# Reshaping a minibinder against Yersinia Ail

The target is the attachment invasion locus protein (Ail) of the Yersinia pseudotuberculosis complex: MKKILLSYSLISCLSIVSSNIYAADENSISVGYAQSHAKADGASLGDDPQGFNLKYRYEFNDHWGIINSFAYTHKGYDFYYGNSKIGSGNIDFYSLSTGPIFRINEYVSLYGLIGAFHGESKLSLLEFDQSESFSKTAMLAGLGGQFNPYPNVVIDVSYEYSKLDDVKVGTWMLGAGYRF

The starting binder has 66 residues: MKEEILEAIMEALKLAKKNGDPSAFAQAAMLLMAFSQVEDDDSPEAKEILSQLKDLIKKLKEEADD

Backbone model:
């Protein structure tokens, strides 16, 4: 008698689970390479920091979704005069962004990003046993695309731009991931 | 001239930080990088670096006075 009631409950749970499985390709995660470049007055400000990018996408329906992005790039320097080390420096760039992503077809999606960009620079001079650091946060804007050569495979490419007063920083990113 | 250049770099960094001027901070850092590539601190290159540092410091002091 109570076995019939349990069977109804199990069938209902299986239907819900089956429905969720058919909608399971809502999520994508990707990891990639990131490279930044900074300019002031059209001139490059040293070597390009390098690092990684993480992205997470959620698809609301067959066309629209949201994508979130984190990037970190870093470059370290040691300064020498002759054979003597005179100082060191670090540059760190962080970005955190979000935006709408639109699926054009089963293979291609395009997105825009807005967010916050944070830059840090630190210089230490051994001669004076002193260091100075500078940090600034600004808005960023970005554009990108995702390619699904297979339904569960993600290829991601993007570019982000930020302006820290008179310093312009661009970051390109290339990643691969999994849609599930 | 090494010490004079390093003192000027530190002053430029402090002023750039005080003024909130990221490009000036970066410029002082680039002048340090340029100086690290100079083989002789009596060279024309080192004198040019010091001259640019003095100009940067002057600019930063004028920004602070506004």
């Amino acid at each position: 008698m109570k076995k019939i009631l349990l069977s109804y409950s199990l069938i209902s749970c299986l239907s819900i689970v089956s429905s969720n499985i058919y909608a399971a390709d809502e999520n994508s995660i990707s990891v990639g390479y990131a490279q930044s470049h900074a300019k002031a007055d059209g001139a490059s400000l040293g070597d390009d920091p390098q690092g990684f990018n993480l992205k997470y996408r959620y698809e609301f329906n067959d066309h629209w979704g949201i994508i979130n992005s984190f990037a970190y790039t870093h470059k370290g320097y040691d300064f020498y005069y002759g054979n003597s080390k005179i100082g060191s420096g670090n540059i760190d760039f962080y970005s955190l962004s979000t935006g709408p992503i639109f699926r054009i077809n089963e293979y291609v999606s395009l997105y825009g990003l807005i967010g916050a960009f944070h830059g840090e620079s630190k210089l230490s001079l051994l001669e004076f046993d002193q260091s100075e650091s500078f940090s600034k946060t600004a808005m960023l804007a970005g554009l990108g695309g995702q390619f699904n050569p297979y339904p569960n495979v993600v290829i991601d490419v993007s570019y982000e731009y930020s302006k820290l007063d008179d310093v312009k920083v661009g970051t390109w990113m290339l990643g691969a991931g999994y849609r599930f | 001239m090494k010490e004079e250049i390093l003192e000027a770099i530190m002053e430029a960094l402090k002023l750039a930080k005080k003024n909130g001027d990221p490009s000036a901070f970066a410029q002082a850092a680039m002048l340090l990088m340029a100086f690290s590539q100079v083989e002789d601190d009596d060279s024309p290159e080192a004198k040019e670096i010091l001259s640019q540092l003095k100009d940067l410091i002057k600019k930063l002091k004028e920004e602070a006075d506004d």

Two binder helices lie against the target's strands and loops. The first meets target residues from Leu123 to Glu132, while the second runs from target Phe134 and Asp166 toward Phe79 and Tyr81. Each mutant is built on the baseline, the best design so far, and compared with it.

All structures and binding effects here are computed, and only experiments could confirm them.

## Phenylalanine 25 to tryptophan, valine 38 to threonine

What do a larger ring and a more polar loop do?

Result: The modelled interaction gets stronger, and both substitutions enter the baseline. In the second helix, Trp25 keeps phenylalanine's packing on target Ser121, Glu132, Ser133 and Phe134, reaches Leu123 and hydrogen-bonds to Ser121. Binder position 38 only grazes target Tyr81 either way, so tryptophan's broader ring and NH donor are the likelier explanation.

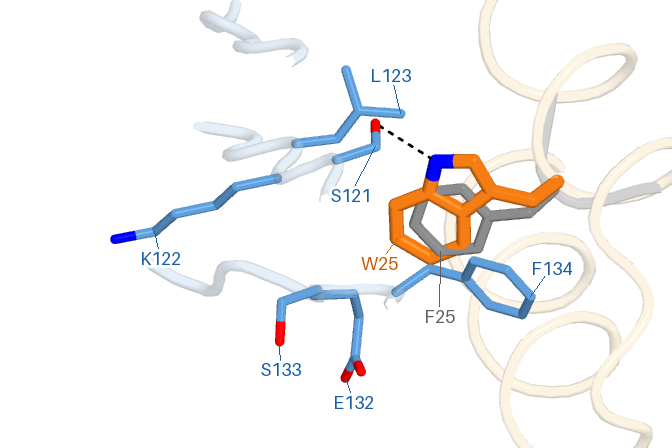
Phenylalanine 25 to tryptophan near target Ser121, Leu123 and Phe134, with the old side chain gray, the new one orange and target residues blue. Here and below, any dashes link polar atoms that lie close in one sampled model; the text goes by what most predictions agree on, which may be fewer bonds.

## Serine 23 to threonine, serine 36 to aspartate

How does the second helix take a methyl group and a negative charge?

Result: This mutant is a poorer predicted binder and is dropped. Thr23 hydrogen-bonds to the backbone of target Asp166, a residue serine already engages. Asp36 stays against target Phe79 and adds a bond to Tyr80's backbone, but holding a charge beside an aromatic ring may cost more than that repays.

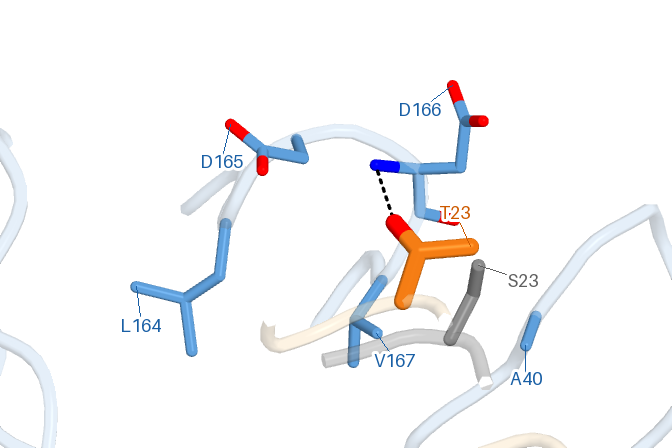
Serine 23 to threonine near target Asp165 and Asp166.

## Proline 22 to alanine, serine 23 to threonine

What if threonine comes with a change next door?

Result: Predicted binding improves, and the baseline takes both. At the start of the second helix, Ala22 loses proline's contact with target Val167 but still packs on Phe134, Leu164 and Asp165. It also gains a backbone hydrogen bond to Asp165, plausibly through the NH that proline lacks. Thr23 again bonds to target Asp166's backbone, making Asp36 the likelier liability in the previous mutant.

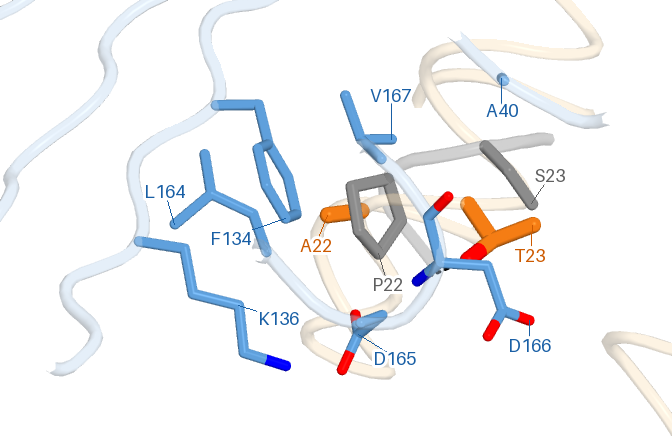
Proline 22 to alanine and serine 23 to threonine near target Phe134, Asp165 and Asp166.

## Leucine 6 to tryptophan, tryptophan 25 to isoleucine

Can the large ring move to the first helix?

Result: The modelled interaction gets much weaker, so the baseline stands. No reliable bound arrangement emerges, leaving no new contacts to inspect. Crowding where Leu6 meets target Leu125, Glu127 and Phe128 could be responsible, as could losing Trp25's broad contact.

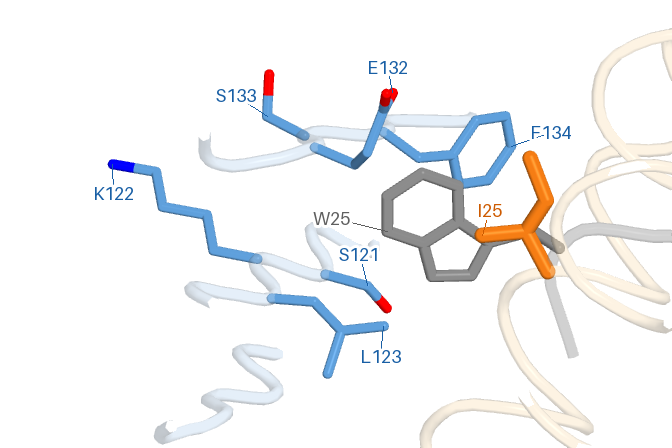
Tryptophan 25 to isoleucine near target Ser121, Leu123 and Phe134.

## Methionine 10 to leucine, methionine 33 to arginine, aspartate 66 to asparagine

What follows from replacing a methionine in each helix and neutralizing the last side chain?

Result: This is a better predicted binder, and all three substitutions carry forward. Leu10 keeps methionine's contacts with target Leu125 and Gln130 and adds Phe128, perhaps because its branched shape suits this greasy patch. Arg33 rests on target Phe79 as methionine does, and binder position 66 has no lasting contact before or after. No substitution can be credited alone.

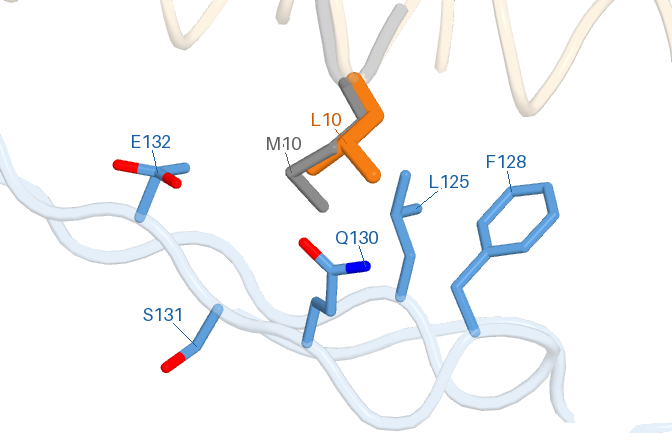
Methionine 10 to leucine near target Leu125, Phe128 and Gln130.

## Leucine 6 to histidine, lysine 14 to glutamate

How does the first helix respond to a polar ring and a reversed charge?

Result: Predicted binding falls sharply, and neither is kept. His6 retains leucine's packing on target Glu127 and Phe128 and adds a hydrogen bond to Glu127, but binder Lys2 loses its salt bridge there. Glu14 gives up lysine's bond to target Gln130 and sits beside the negative Glu132, suggesting repulsion.

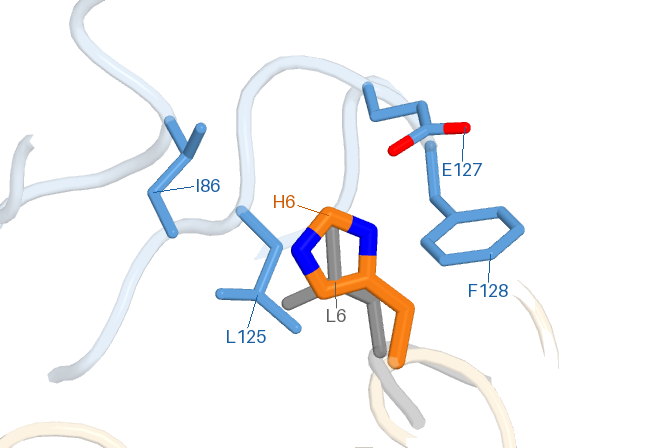
Leucine 6 to histidine near target Glu127 and Phe128.

## Glutamate 7 to leucine, tryptophan 25 to tyrosine, methionine 30 to asparagine

What happens with a different aromatic and two polarity swaps?

Result: The modelled interaction weakens, leaving the baseline unchanged. Tyr25 trades the hydrogen bond to target Ser121 for bonds to the backbone of Leu123 and Glu132, and binder Lys17 loses its salt bridge to Glu132. Leu7 still touches target Phe128 and Asn30 target Leu45, though asparagine is probably a poorer match for that hydrophobic partner.

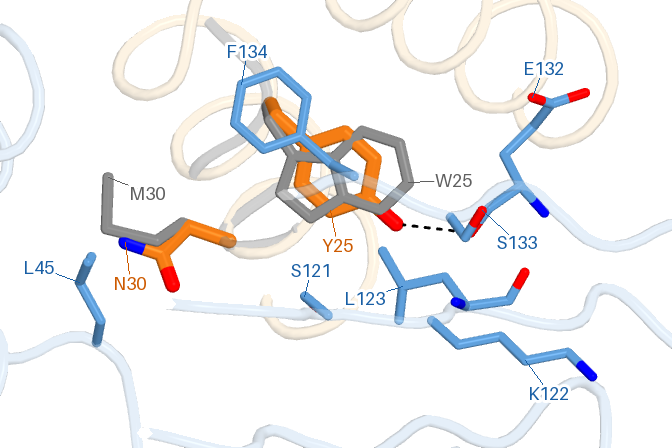
Tryptophan 25 to tyrosine and methionine 30 to asparagine near target Ser121, Leu123, Glu132 and Leu45.

## Glutamate 3 to lysine, leucine 32 to methionine

Do a charge reversal and a longer hydrophobic side chain matter?

Result: Predicted binding is about the same, so the baseline stays. Lys3 removes a like-charge pairing with target Glu127 and touches Phe128, while Met32 adds target Ile86 to leucine's partners, Phe79 and Leu125. Losing binder Lys2's salt bridge may offset these contacts.

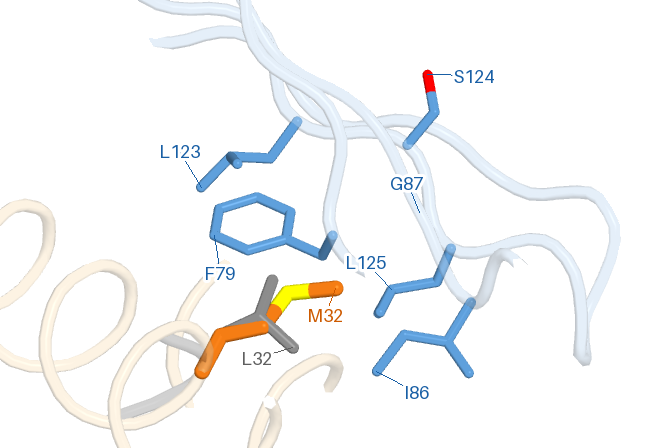
Leucine 32 to methionine near target Phe79, Ile86 and Leu125.

## Glycine 20 to valine, tryptophan 25 to phenylalanine, aspartate 41 to phenylalanine

What about bulkier loops with the original ring at position 25?

Result: The mutant is a poorer predicted binder and is set aside. Binder Val20 and Phe41 keep their backbone bonds to target Lys136 and Tyr81, respectively, and add packing on those residues. Phe25 covers the same residues as tryptophan but loses the bond to target Ser121, which may outweigh the extra packing.

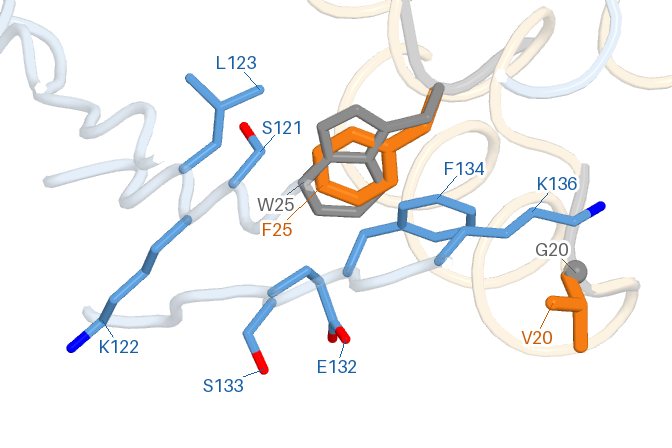
Tryptophan 25 to phenylalanine and glycine 20 to valine near target Ser121, Phe134 and Lys136.

## Glutamate 7 to aspartate, phenylalanine 35 to leucine

What does trimming a side chain in each helix do?

Result: The modelled interaction is essentially unchanged, and the baseline holds. Asp7 still touches target Phe128, while Leu35 keeps target Tyr81 but no longer reaches Ile86. Binder Lys2's salt bridge also goes, so these contacts seem dispensable here.

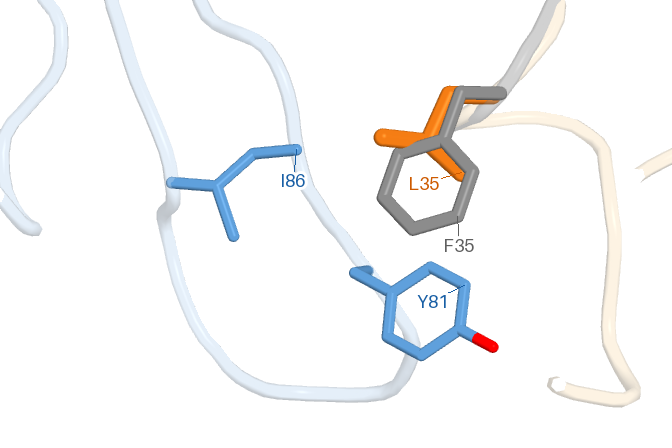
Phenylalanine 35 to leucine near target Tyr81 and Ile86.

## Glutamate 7 to arginine, leucine 32 to proline

How do a positive charge and a mid-helix proline fare?

Result: Predicted binding gets weaker, and both are discarded. Arg7 keeps the contact with target Phe128. Pro32 stays on target Phe79 but swaps Leu125 for Leu123, which binder Trp25 stops touching. Proline cannot donate a helical hydrogen bond, so it may distort the second helix.

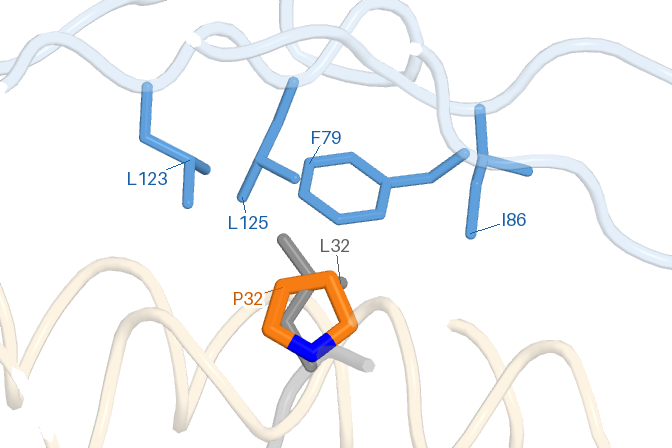
Leucine 32 to proline near target Phe79, Leu123 and Leu125.

## Leucine 6 to lysine, lysine 17 to isoleucine, threonine 38 to tryptophan

Can a lysine move along the first helix while a loop gains bulk?

Result: This is a far poorer predicted binder, and the baseline remains. Lys6 forms a salt bridge with target Glu127 but brings charge against Phe128, where leucine offers a nonpolar surface. Ile17 exchanges the salt bridge to target Glu132 for packing on Glu132 and Phe134. Trp38, like threonine, only brushes target Tyr81, so the helix substitutions look more responsible.

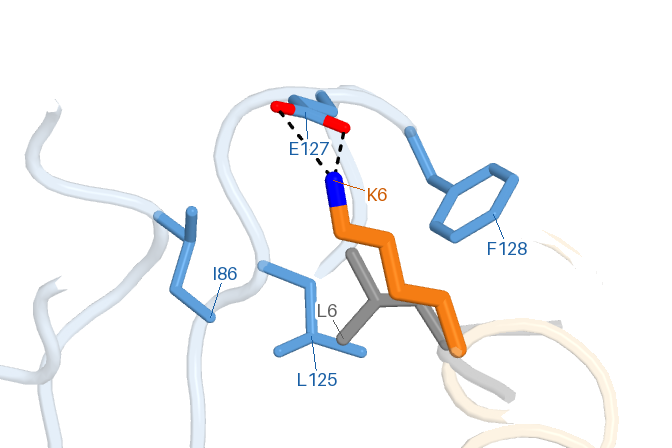
Leucine 6 to lysine near target Glu127 and Phe128.

## Tryptophan 25 to phenylalanine, arginine 33 to isoleucine

What if the second helix becomes less polar at two sites?

Result: The modelled interaction weakens greatly, and neither substitution survives. Phe25 again lacks the bond to target Ser121, and binder Lys2 loses its salt bridge to target Glu127. Ile33 packs on target Phe79 just as arginine does, so the contacts do not explain a drop this large.

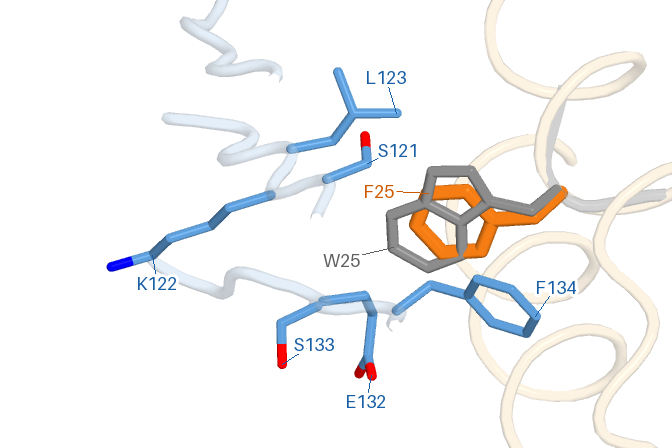
Tryptophan 25 to phenylalanine near target Ser121 and Leu123.

## Lysine 14 to glutamine, tryptophan 25 to phenylalanine

How does a neutral amide pair with phenylalanine?

Result: Predicted binding declines, so the baseline is retained. Gln14 keeps lysine's hydrogen bond to target Gln130 and adds one to Glu132, but removes a positive charge beside that acid. Phe25 once more cannot bond to target Ser121. Either loss could contribute.

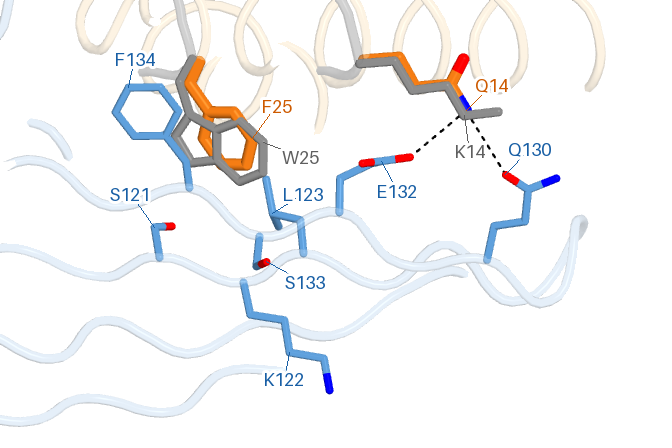
Tryptophan 25 to phenylalanine and lysine 14 to glutamine near target Ser121, Gln130 and Glu132.

## Alanine 22 to glycine, glutamate 39 to leucine

What do one methyl fewer and a greasier loop change?

Result: This mutant is a poorer predicted binder and is not adopted. Gly22 preserves the backbone bond to target Asp165 but loses alanine's packing on Phe134, Leu164 and Asp165, and may loosen the helix. Binder position 39 stays marginal to target Tyr81, pointing to glycine as the likelier cause.

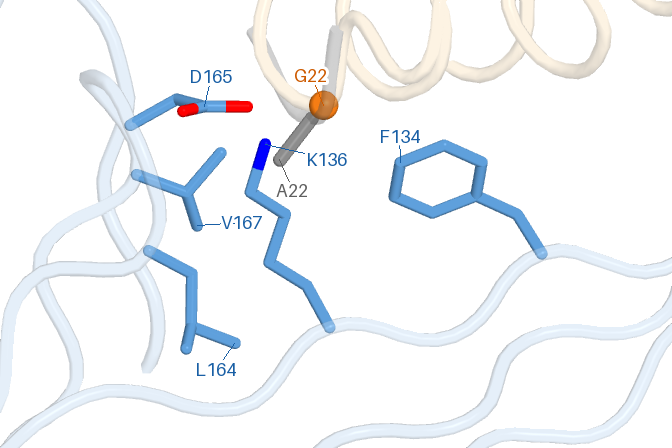
Alanine 22 to glycine near target Phe134, Leu164 and Asp165.

## Isoleucine 9 to alanine, alanine 26 to isoleucine

What happens when bulk shifts between the helices?

Result: The modelled interaction gets weaker, and the baseline stays. Ile26 adds target Val167 to alanine's contact with Leu45. Ala9 loses a faint contact with target Leu125, and binder Leu13 leaves target Glu132. The contacts say little about why, though the helices may pack together less well.

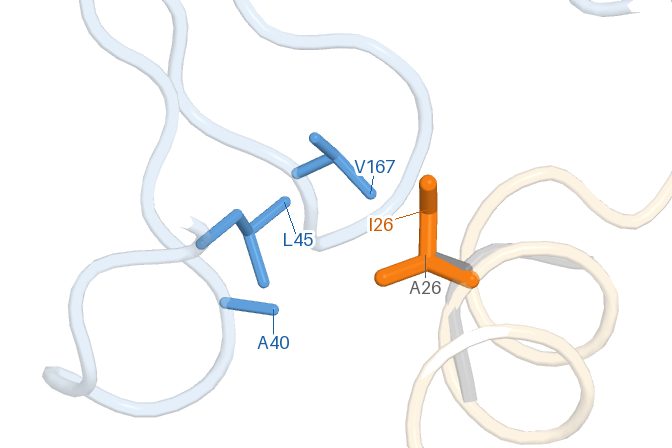
Alanine 26 to isoleucine near target Leu45 and Val167.

## What this target wants from a binder

The best design carries Leu10, Ala22, Thr23, Trp25, Arg33, Thr38 and Asn66, and is a far better predicted binder than the start, with a confidently modelled interface: MKEEILEAILEALKLAKKNGDATAWAQAAMLLRAFSQTEDDDSPEAKEILSQLKDLIKKLKEEADN

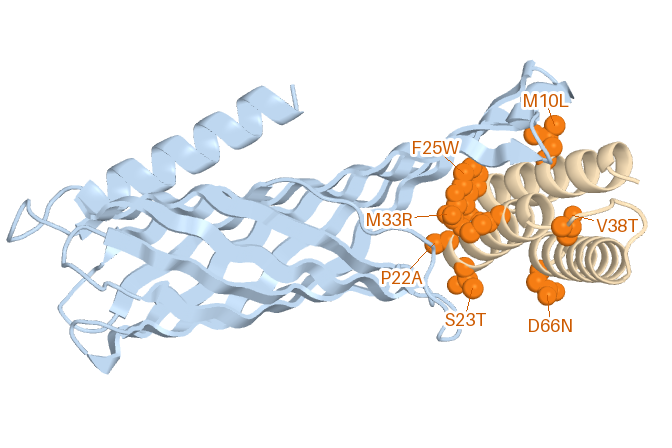
The final complex, with the target pale blue, the binder pale orange and side chains that differ from the start as orange spheres.

Because substitutions come in groups, individual preferences remain inferences. The predictions most consistently favor tryptophan at binder position 25, spanning target Leu123 and Phe134 while hydrogen-bonding to Ser121. Nearby, they favor alanine at 22, offering a methyl group and a free backbone NH, with threonine at 23 against target Asp166.

On the binder's first helix, they favor leucines at 6 and 10 against target Phe128, and lysines at 14 and 17 beside target Glu132. Against target Phe79, leucine or methionine appears to suit binder position 32, and arginine 33. Binder positions 3, 7 and 35 seem more forgiving.

The models argue against bulky or polar replacements for binder Leu6, smaller residues at 25, an acid at 14 or 36, glycine at 22 and proline at 32. An added hydrogen bond or salt bridge does not by itself make a better predicted binder.